The target was a dinitrogenase iron-molybdenum cofactor protein, or possibly one domain of it. The site approached by the antibody Fv combined helices, strands and loops, with hydrophobic side chains lying among charged residues and exposed backbone.

Target sequence: MKVAIATEGEWVSAHFGHCPEYTLYEIEGNKVVGKTVITNPGHEPGFLPPYLARFGVACIIAGGMGYRAQQLFREMGIEPLLGVEGHVDAVIEAYVDGCLATGESFCSHGEDHECEGHAGGAS

Starting Fv: VH: QVQLKESGPGLVAPSQSLSITCTVSGFSLRFSRMNWVRQPPEKGLEWLGMIMADGKTLYNSALKSRLSITKDNSKSQVFLKMNSLQTDDTARYYCAMSQFGNSLAYWGQGTLVTVSA VL: NIMMTQSPSSLAVSAGEKVTMSCKSSQSLLNEQVDMNFLAWYQQKPGQSPKLLIYWADDRASGVPDRFTGSGSGTDFTLTINSVQTEDLAVYYCHQTRYLGTFGGGTKLEIK

The predicted pose of the binder on its target:
Amino acid sequence: MKVAIATEGEWVSAHFGHCPEYTLYEIEGNKVVGKTVITNPGHEPGFLPPYLARFGVACIIAGGMGYRAQQLFREMGIEPLLGVEGHVDAVIEAYVDGCLATGESFCSHGEDHECEGHAGGAS
Amino acid sequence: QVQLKESGPGLVAPSQSLSITCTVSGFSLRFSRMNWVRQPPEKGLEWLGMIMADGKTLYNSALKSRLSITKDNSKSQVFLKMNSLQTDDTARYYCAMSQFGNSLAYWGQGTLVTVSA
Amino acid sequence: NIMMTQSPSSLAVSAGEKVTMSCKSSQSLLNEQVDMNFLAWYQQKPGQSPKLLIYWADDRASGVPDRFTGSGSGTDFTLTINSVQTEDLAVYYCHQTRYLGTFGGGTKLEIK
């Protein structure tokens, strides 16, 4: 099973889709057993959820994600874990321990364009 | 490694309630989707429902009024309760973990429940 | 309420033969926003739990031999076993996952 973290400079990105990279962690027996960094393939309607799902991703961790993107990820069986900050390695350790603090998307109700606006130069 | 194990009552009288526990290991239940499926003897599979990572539940519409799925993340356990049992509820009951959408990637061995007067 | 229809209900073949079996859905399983068919296939050998073979209509699960191939889209899906082995004796179920979950009635494969 894999967990994806939207990544900018080894830190959780505030924007799930405008980050330069995704860090994929392989999880077995509640332990991190692998780490792979992949380049964001770009921004196409409906592309990211099935793309990440084919890697075997079961969860995506980010600061923010728009409501429609959350629905598409959930349809692909990928659970969005939002409102997350920190270094990707510390975040994944909190995930496997079951202690990861999650919250509302940084792109909460009616602010989806602001989350997309936060992607200034990161995409 | 991912493991799932169902534990149930074996024999239940008609009109009583069924309670089955699925104990899991090798993955984080808090962030996973868990399903219940049953199979009557010599018959096909019937999806009963699922519990989402956040605890939201979805049920087979034909059975929704009789089903309750809950979980305890700290104990790595998922629970199925079914009320008002009848003899045609006799089946092997499975828990299963979703992957690749809601495909059932990992299954327990199942527990046989017999409803008999 | 989605109906899933599998055919044939049973068949018998000799080892090495090619087998196809059909699964039909009363509604489209294609989610056009993600361009994916929400259809899975399972193998259940006698006395065993079901095992996932194919997900999203044509993606082979880990450890599944490449003689197993899923195909189709929308409402019509096929599982093909190119060269049946004696260990393939099982009941095969399709499962739609777009609208909650519904299993087909199964296809029983016997080896002569």

All structures and binding changes described here were predicted by computation, not observed in experiments. Numbering is sequential along each chain. Binder residues carry the prefix VH or VL, and unprefixed residues belong to the target.

At the start, VH F31 lay against C59, L81 and Y95, while VL V34, VL M36, VL F38 and VL W56 surrounded M76. Each candidate was made from the best design so far, called the parent sequence, and its mutations were kept only if it improved on that parent.

## Candidate 1

Here VH F31V/R33F/F100I with VL W56N sharply lowered predicted binding. In the parent, VH F31 and VL W56 covered separate hydrophobic patches, and VH R33 hydrogen-bonded to the R74 backbone. Losing aromatic surface may have been costly, but no reliable complex emerged to show this.

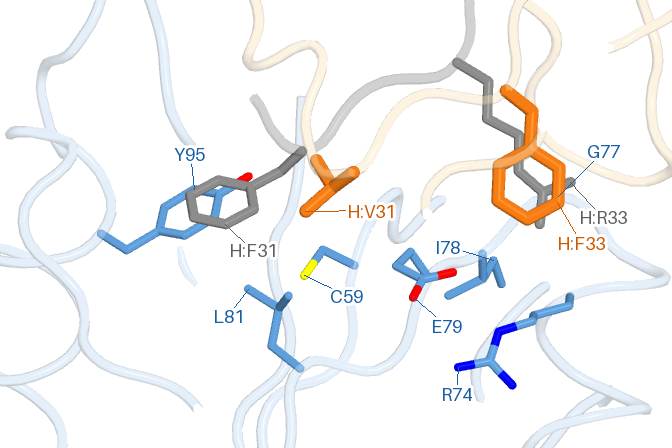
VH F31V/R33F near target R74, L81 and Y95, with old side chains in gray, new ones in orange and target residues in blue. Each close-up shows one of several predicted models, with close polar atoms joined by dashes; only those that persist from model to model count as bonds in the text.

## Candidate 2

The variant combining VH G26V/F100V/G101R with VL F38L was predicted to engage the target less strongly than the parent did. VH G101 had shared a backbone hydrogen bond with M76, and VL F38 had rested on E75 and M76. The variant's placement was too uncertain to tell whether these contacts survived.

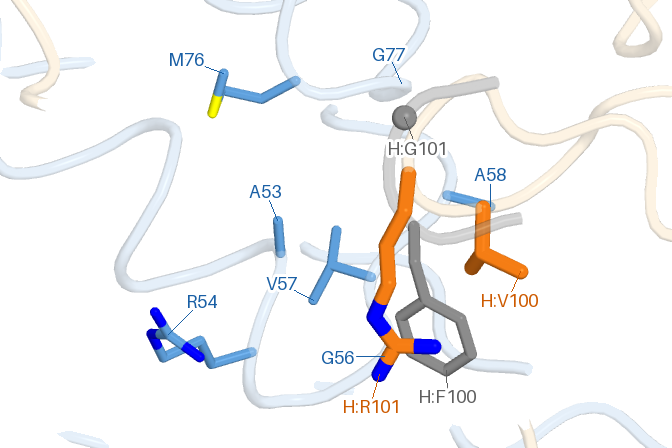
VH F100V/G101R beside target G56, M76 and G77.

## Candidate 3

Set against the parent, VH R33Y with VL M36L bound more tightly in the model. In CDR-H1, arginine's contacts with R74 gave way to a tyrosine that lay against G77 and E79 and hydrogen-bonded to E79. In CDR-L1, leucine kept P50 but relinquished R54 and M76. A phenol suits a carboxylate neighbor, although either mutation could have supplied the gain. Both entered the parent sequence.

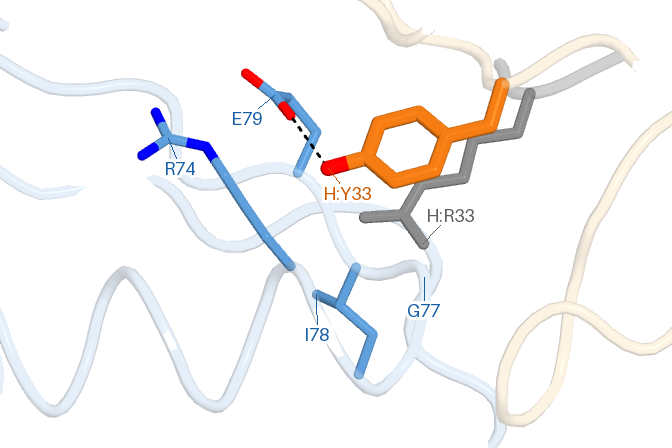
VH R33Y with target R74, G77 and E79.

## Candidate 4

Taken together, VH G26S/Y33H/G101E and VL D59W were expected to weaken binding greatly. They replaced the tyrosine bonded to E79 and the aspartate salt-bridged to R54. Losing both partners was a plausible cause, though the new contacts could not be established.

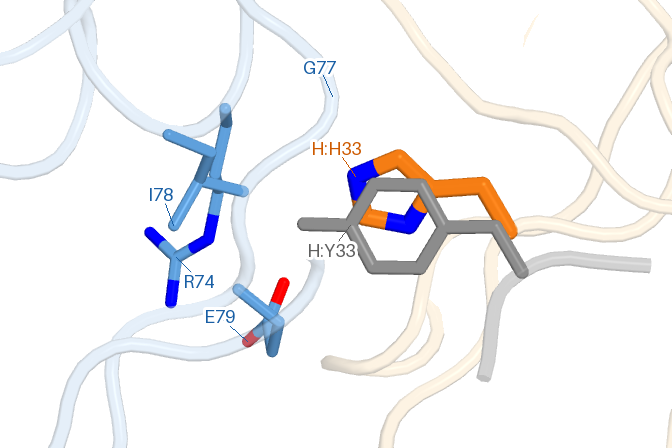
VH Y33H near target G77 and E79.

## Candidate 5

Here VH M52W lowered computed binding. The CDR-H2 methionine had made no lasting contact, whereas tryptophan reached R74. Across the interface, however, VL V34 lost L72, suggesting that the bulky ring gained its contact by shifting the fit elsewhere.

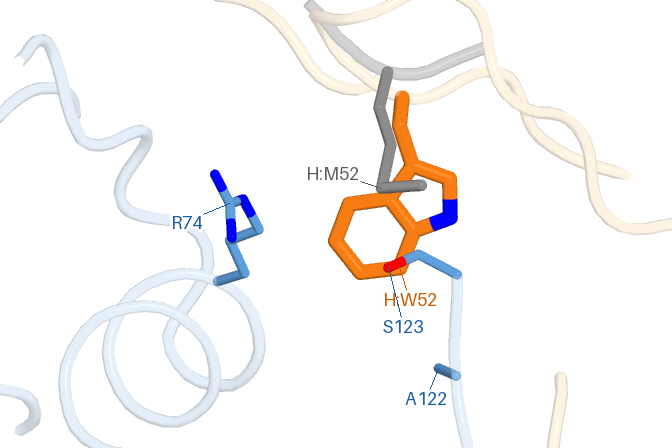
VH M52W with target R74, A122 and S123.

## Candidate 6

The variant carrying VH F31D and VL L36R engaged the target far less strongly in the prediction. The phenylalanine had covered L81 and Y95, and the leucine had touched P50. No dependable structure resulted, but charged groups would probably be poorly compensated for shedding water against these nonpolar surfaces.

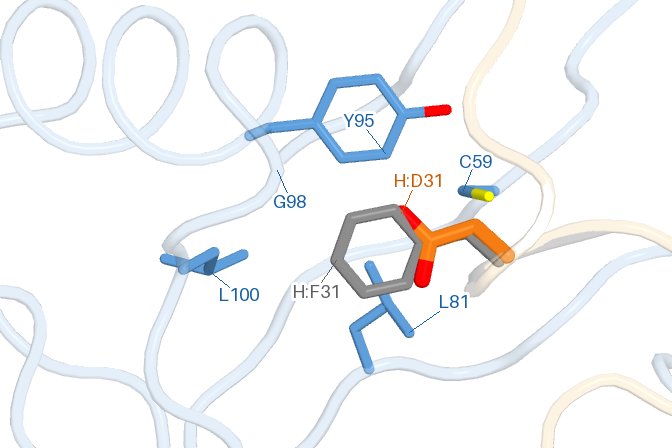
VH F31D, overlaid on the earlier design's pose, near target L81 and Y95.

## Candidate 7

Compared with the parent, VH Y33E/G101R with VL Q33R/D59T was modelled as the weaker binder. VH R101 kept the backbone bond to M76 and added a hydrogen bond to the R74 backbone, while VL R33 exchanged a bond to R68 for a salt bridge with E75. However, VH E33 lost E79 and VL T59 lost R54. The new contacts apparently did not repay the losses.

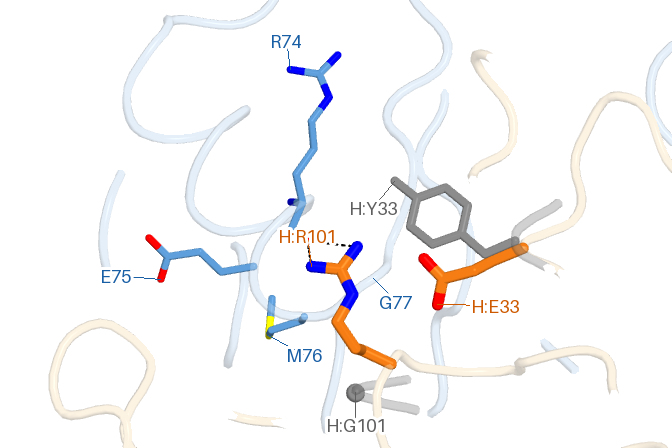
VH Y33E/G101R near target R74, M76 and G77, with the old binder overlaid on the new pose.

## Candidate 8

As a pair, VH F27S/G101N was expected to bind much less tightly than the parent. VH F27 had no persistent target contact, while VH G101 bonded to the M76 backbone. Either mutation might have altered a loop's shape, but without a trustworthy complex the cause remained open.

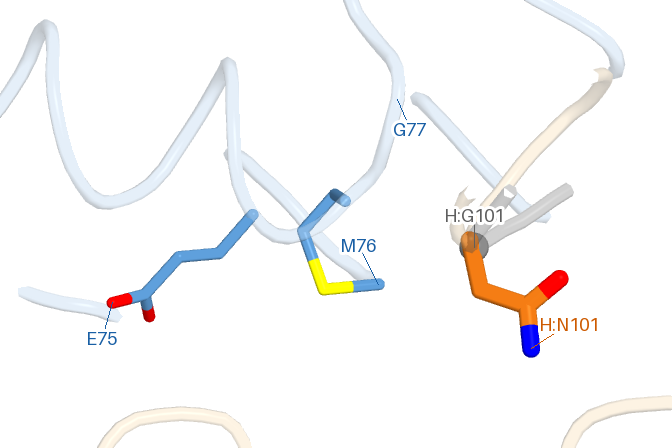
VH G101N beside target E75, M76 and G77.

## Candidate 9

Here VH A53P reduced predicted binding. Proline touched E79 as alanine had, but VH Y33 lost its packing against E79, and VH R30 lost its bond to the G98 backbone. Constraining CDR-H2 may have displaced the adjacent CDR-H1.

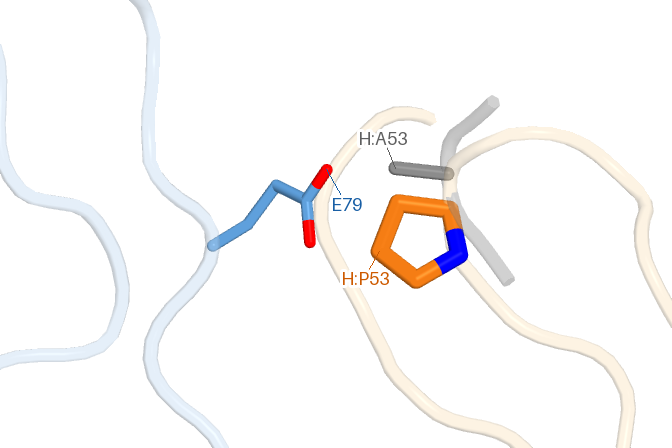
VH A53P beside target E79.

## Candidate 10

The variant joining VH Y33F/F100M to VL N31L/F38Y was computed to engage the target far less strongly than the parent did. It could not be placed reliably. Neither VH F33 nor VL L31 had the polar group that had bonded to E79 or E75, respectively, which may have contributed.

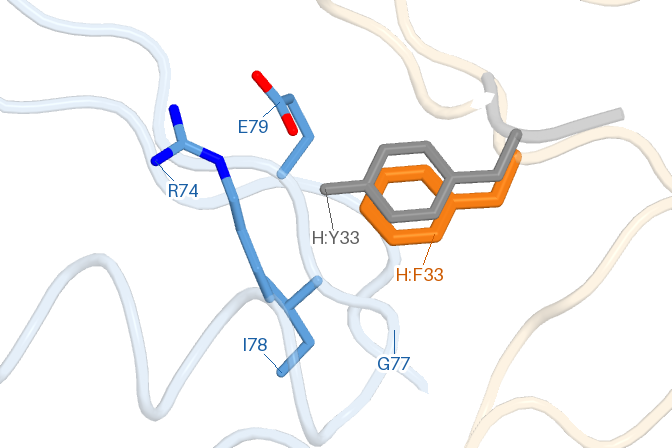
VH Y33F near target G77 and E79.

## Candidate 11

Against the parent, VL N31H was the tighter binder in the model. Both asparagine and histidine hydrogen-bonded from CDR-L1 to E75, so the contacts alone did not explain the gain. The imidazole may have met the carboxylate at a better distance or angle. The mutation was carried forward.

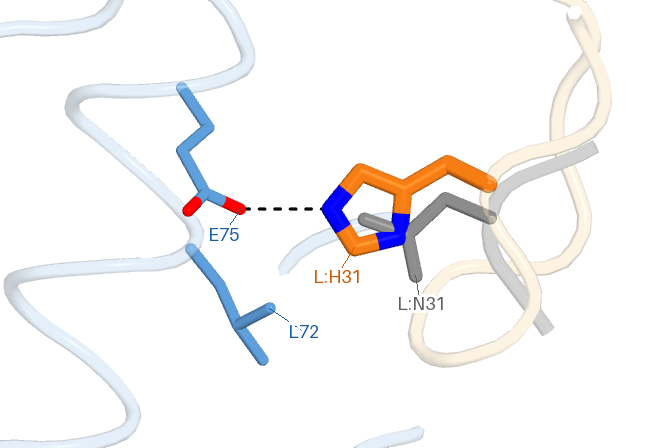
VL N31H with target L72 and E75.

## Candidate 12

Taken together, VL L36E/D59Q was predicted to loosen binding greatly. VL E36 gave up leucine's contact with P50 and formed a salt bridge with R54, while VL Q59 lost aspartate's bridge and only grazed that arginine. Relocating the ion pair apparently could not replace the original combination of charge and nonpolar packing.

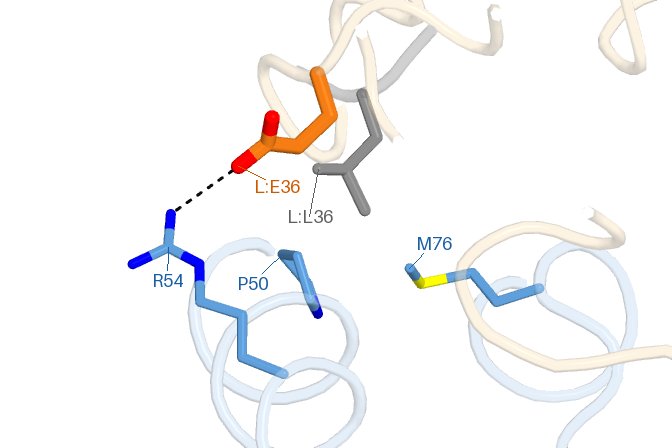
VL L36E with target P50, R54 and M76.

## Candidate 13

Here VH F31L/G101R lowered modelled binding steeply. Leucine retained Y95 but lost L81, while arginine preserved the backbone bond to M76. VH R30 also lost its bonds to G98 and L100, and VH D54 approached the like-charged E79. The damage thus seemed to spread beyond the mutated positions.

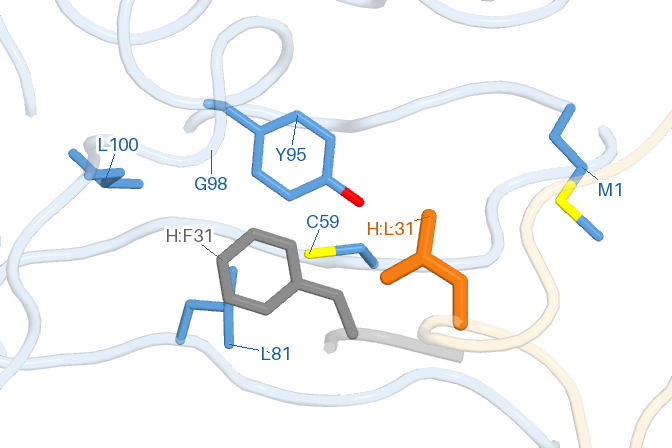
VH F31L among target L81, Y95, G98 and L100.

## Candidate 14

The VH Y33F/A53I variant was predicted to engage the target much less strongly than the parent did. Both original residues had lain against E79. Removing the tyrosine hydroxyl while enlarging its neighbor may have left that carboxylate crowded and unpaired, although the new arrangement was unresolved.

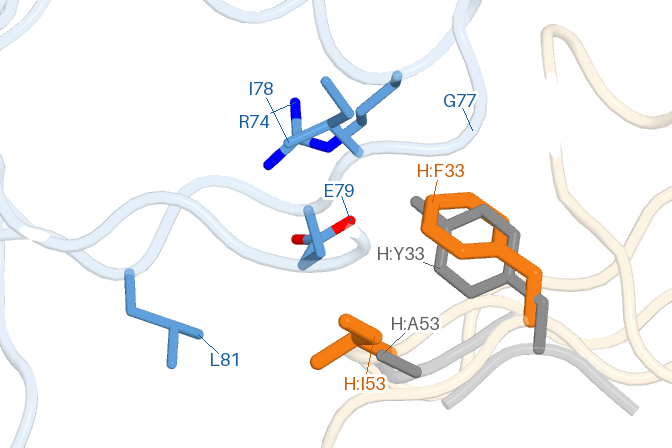
VH Y33F/A53I near target G77, E79 and L81.

## Candidate 15

Side by side, VH N102L and the parent bound about equally in the model. This CDR-H3 position traded a hydrogen bond to the E75 backbone for packing against G77, and VL V34 lost L72. The changes appeared to balance, and asparagine was retained.

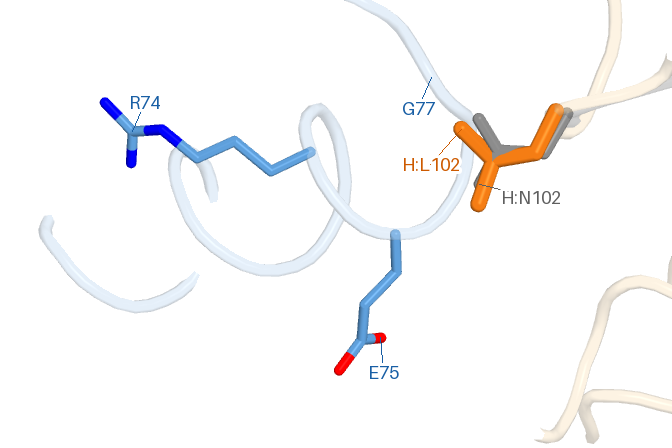
VH N102L beside target R74, E75 and G77.

## Candidate 16

As a group, VH S28H/S32R/M52W/L58K was expected to bind more tightly than the parent. Where serine had only brushed the target, VH H28 nestled against N30, V96, D97 and G98 and hydrogen-bonded to the V96 and G98 backbones. VH R32, replacing a serine without steady contacts, bonded to the backbones of A58 and G77. Elsewhere, VH Q99 gained a bond to the G56 backbone.

VH W52 scarcely reached R74, and VH K58, like the leucine before it, made no steady contact. The longer hydrogen-bond donors in CDR-H1 were therefore plausible contributors, but neither was tested alone. All four mutations were kept.

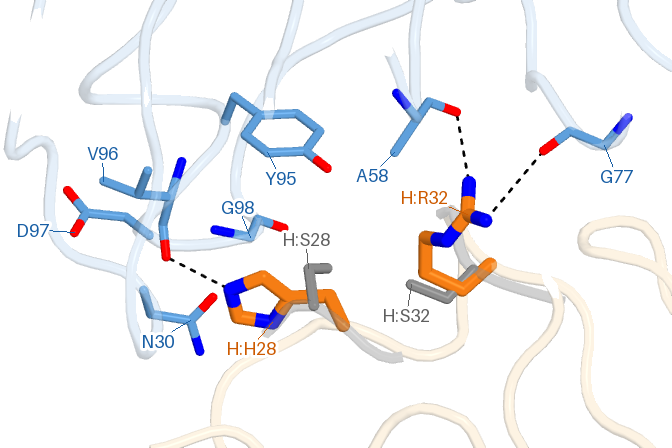
VH S28H/S32R with target N30, A58, G77, V96 and G98.

## Candidate 17

Here VH G26L with VL V34N greatly lowered predicted binding. Leucine touched G29 but lacked glycine's backbone bond to N30. Asparagine kept only P50 of the three hydrophobic residues, P50, L72 and M76, that valine had spanned. VH H28 also lost N30 and VH R32 its bond to A58, suggesting a poorer fit on both chains.

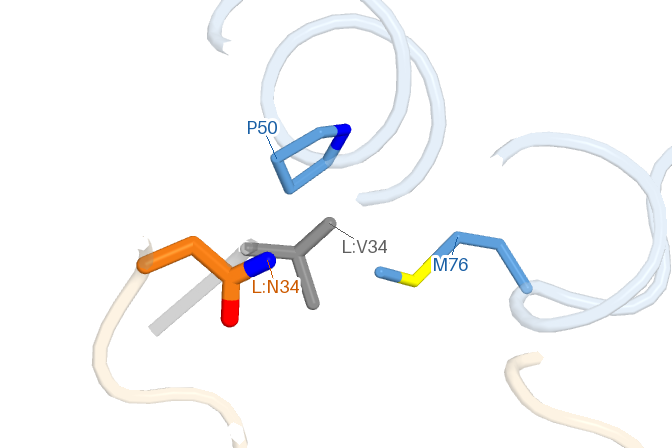
VL V34N near target P50 and M76, with the old binder overlaid on the new pose.

## The resulting design

Candidate 16 was the best overall, with far better predicted binding than the starting Fv. It carried VH S28H/S32R/R33Y/M52W/L58K and VL N31H/M36L.

Final Fv: VH: QVQLKESGPGLVAPSQSLSITCTVSGFHLRFRYMNWVRQPPEKGLEWLGMIWADGKTKYNSALKSRLSITKDNSKSQVFLKMNSLQTDDTARYYCAMSQFGNSLAYWGQGTLVTVSA VL: NIMMTQSPSSLAVSAGEKVTMSCKSSQSLLHEQVDLNFLAWYQQKPGQSPKLLIYWADDRASGVPDRFTGSGSGTDFTLTINSVQTEDLAVYYCHQTRYLGTFGGGTKLEIK

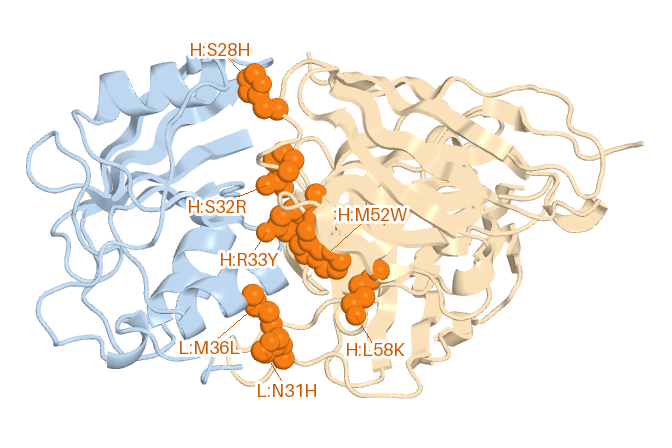
The final complex, with the target in pale blue, the binder in pale orange and side chains that differ from the start as orange spheres.

## What the target favored

The predictions favored nonpolar cover over two patches: aromatic VH F31 against L81 and Y95, and VL V34 with VL F38 around M76. Beside these, they favored hydrogen-bonding rings facing the target's glutamates, with VH Y33 at E79 and VL H31 at E75. Only the latter was isolated as a gain.

Exposed target backbone supplied much of the remaining interface. The best design met it with polar side chains at VH H28, VH R30, VH R32, VH Q99 and VH N102, and with the main chains of VH G26 and VH G101.

The predictions disfavored proline at VH 53, and tryptophan at VH 52 when introduced alone. On the less direct evidence of combined mutations, they also argued against shrinking VH F31, removing the VH Y33 hydroxyl, replacing either glycine or VL D59, and placing polar or charged side chains at VL 34 and VL 36. New contacts were generally a poor bargain when established ones were lost in exchange.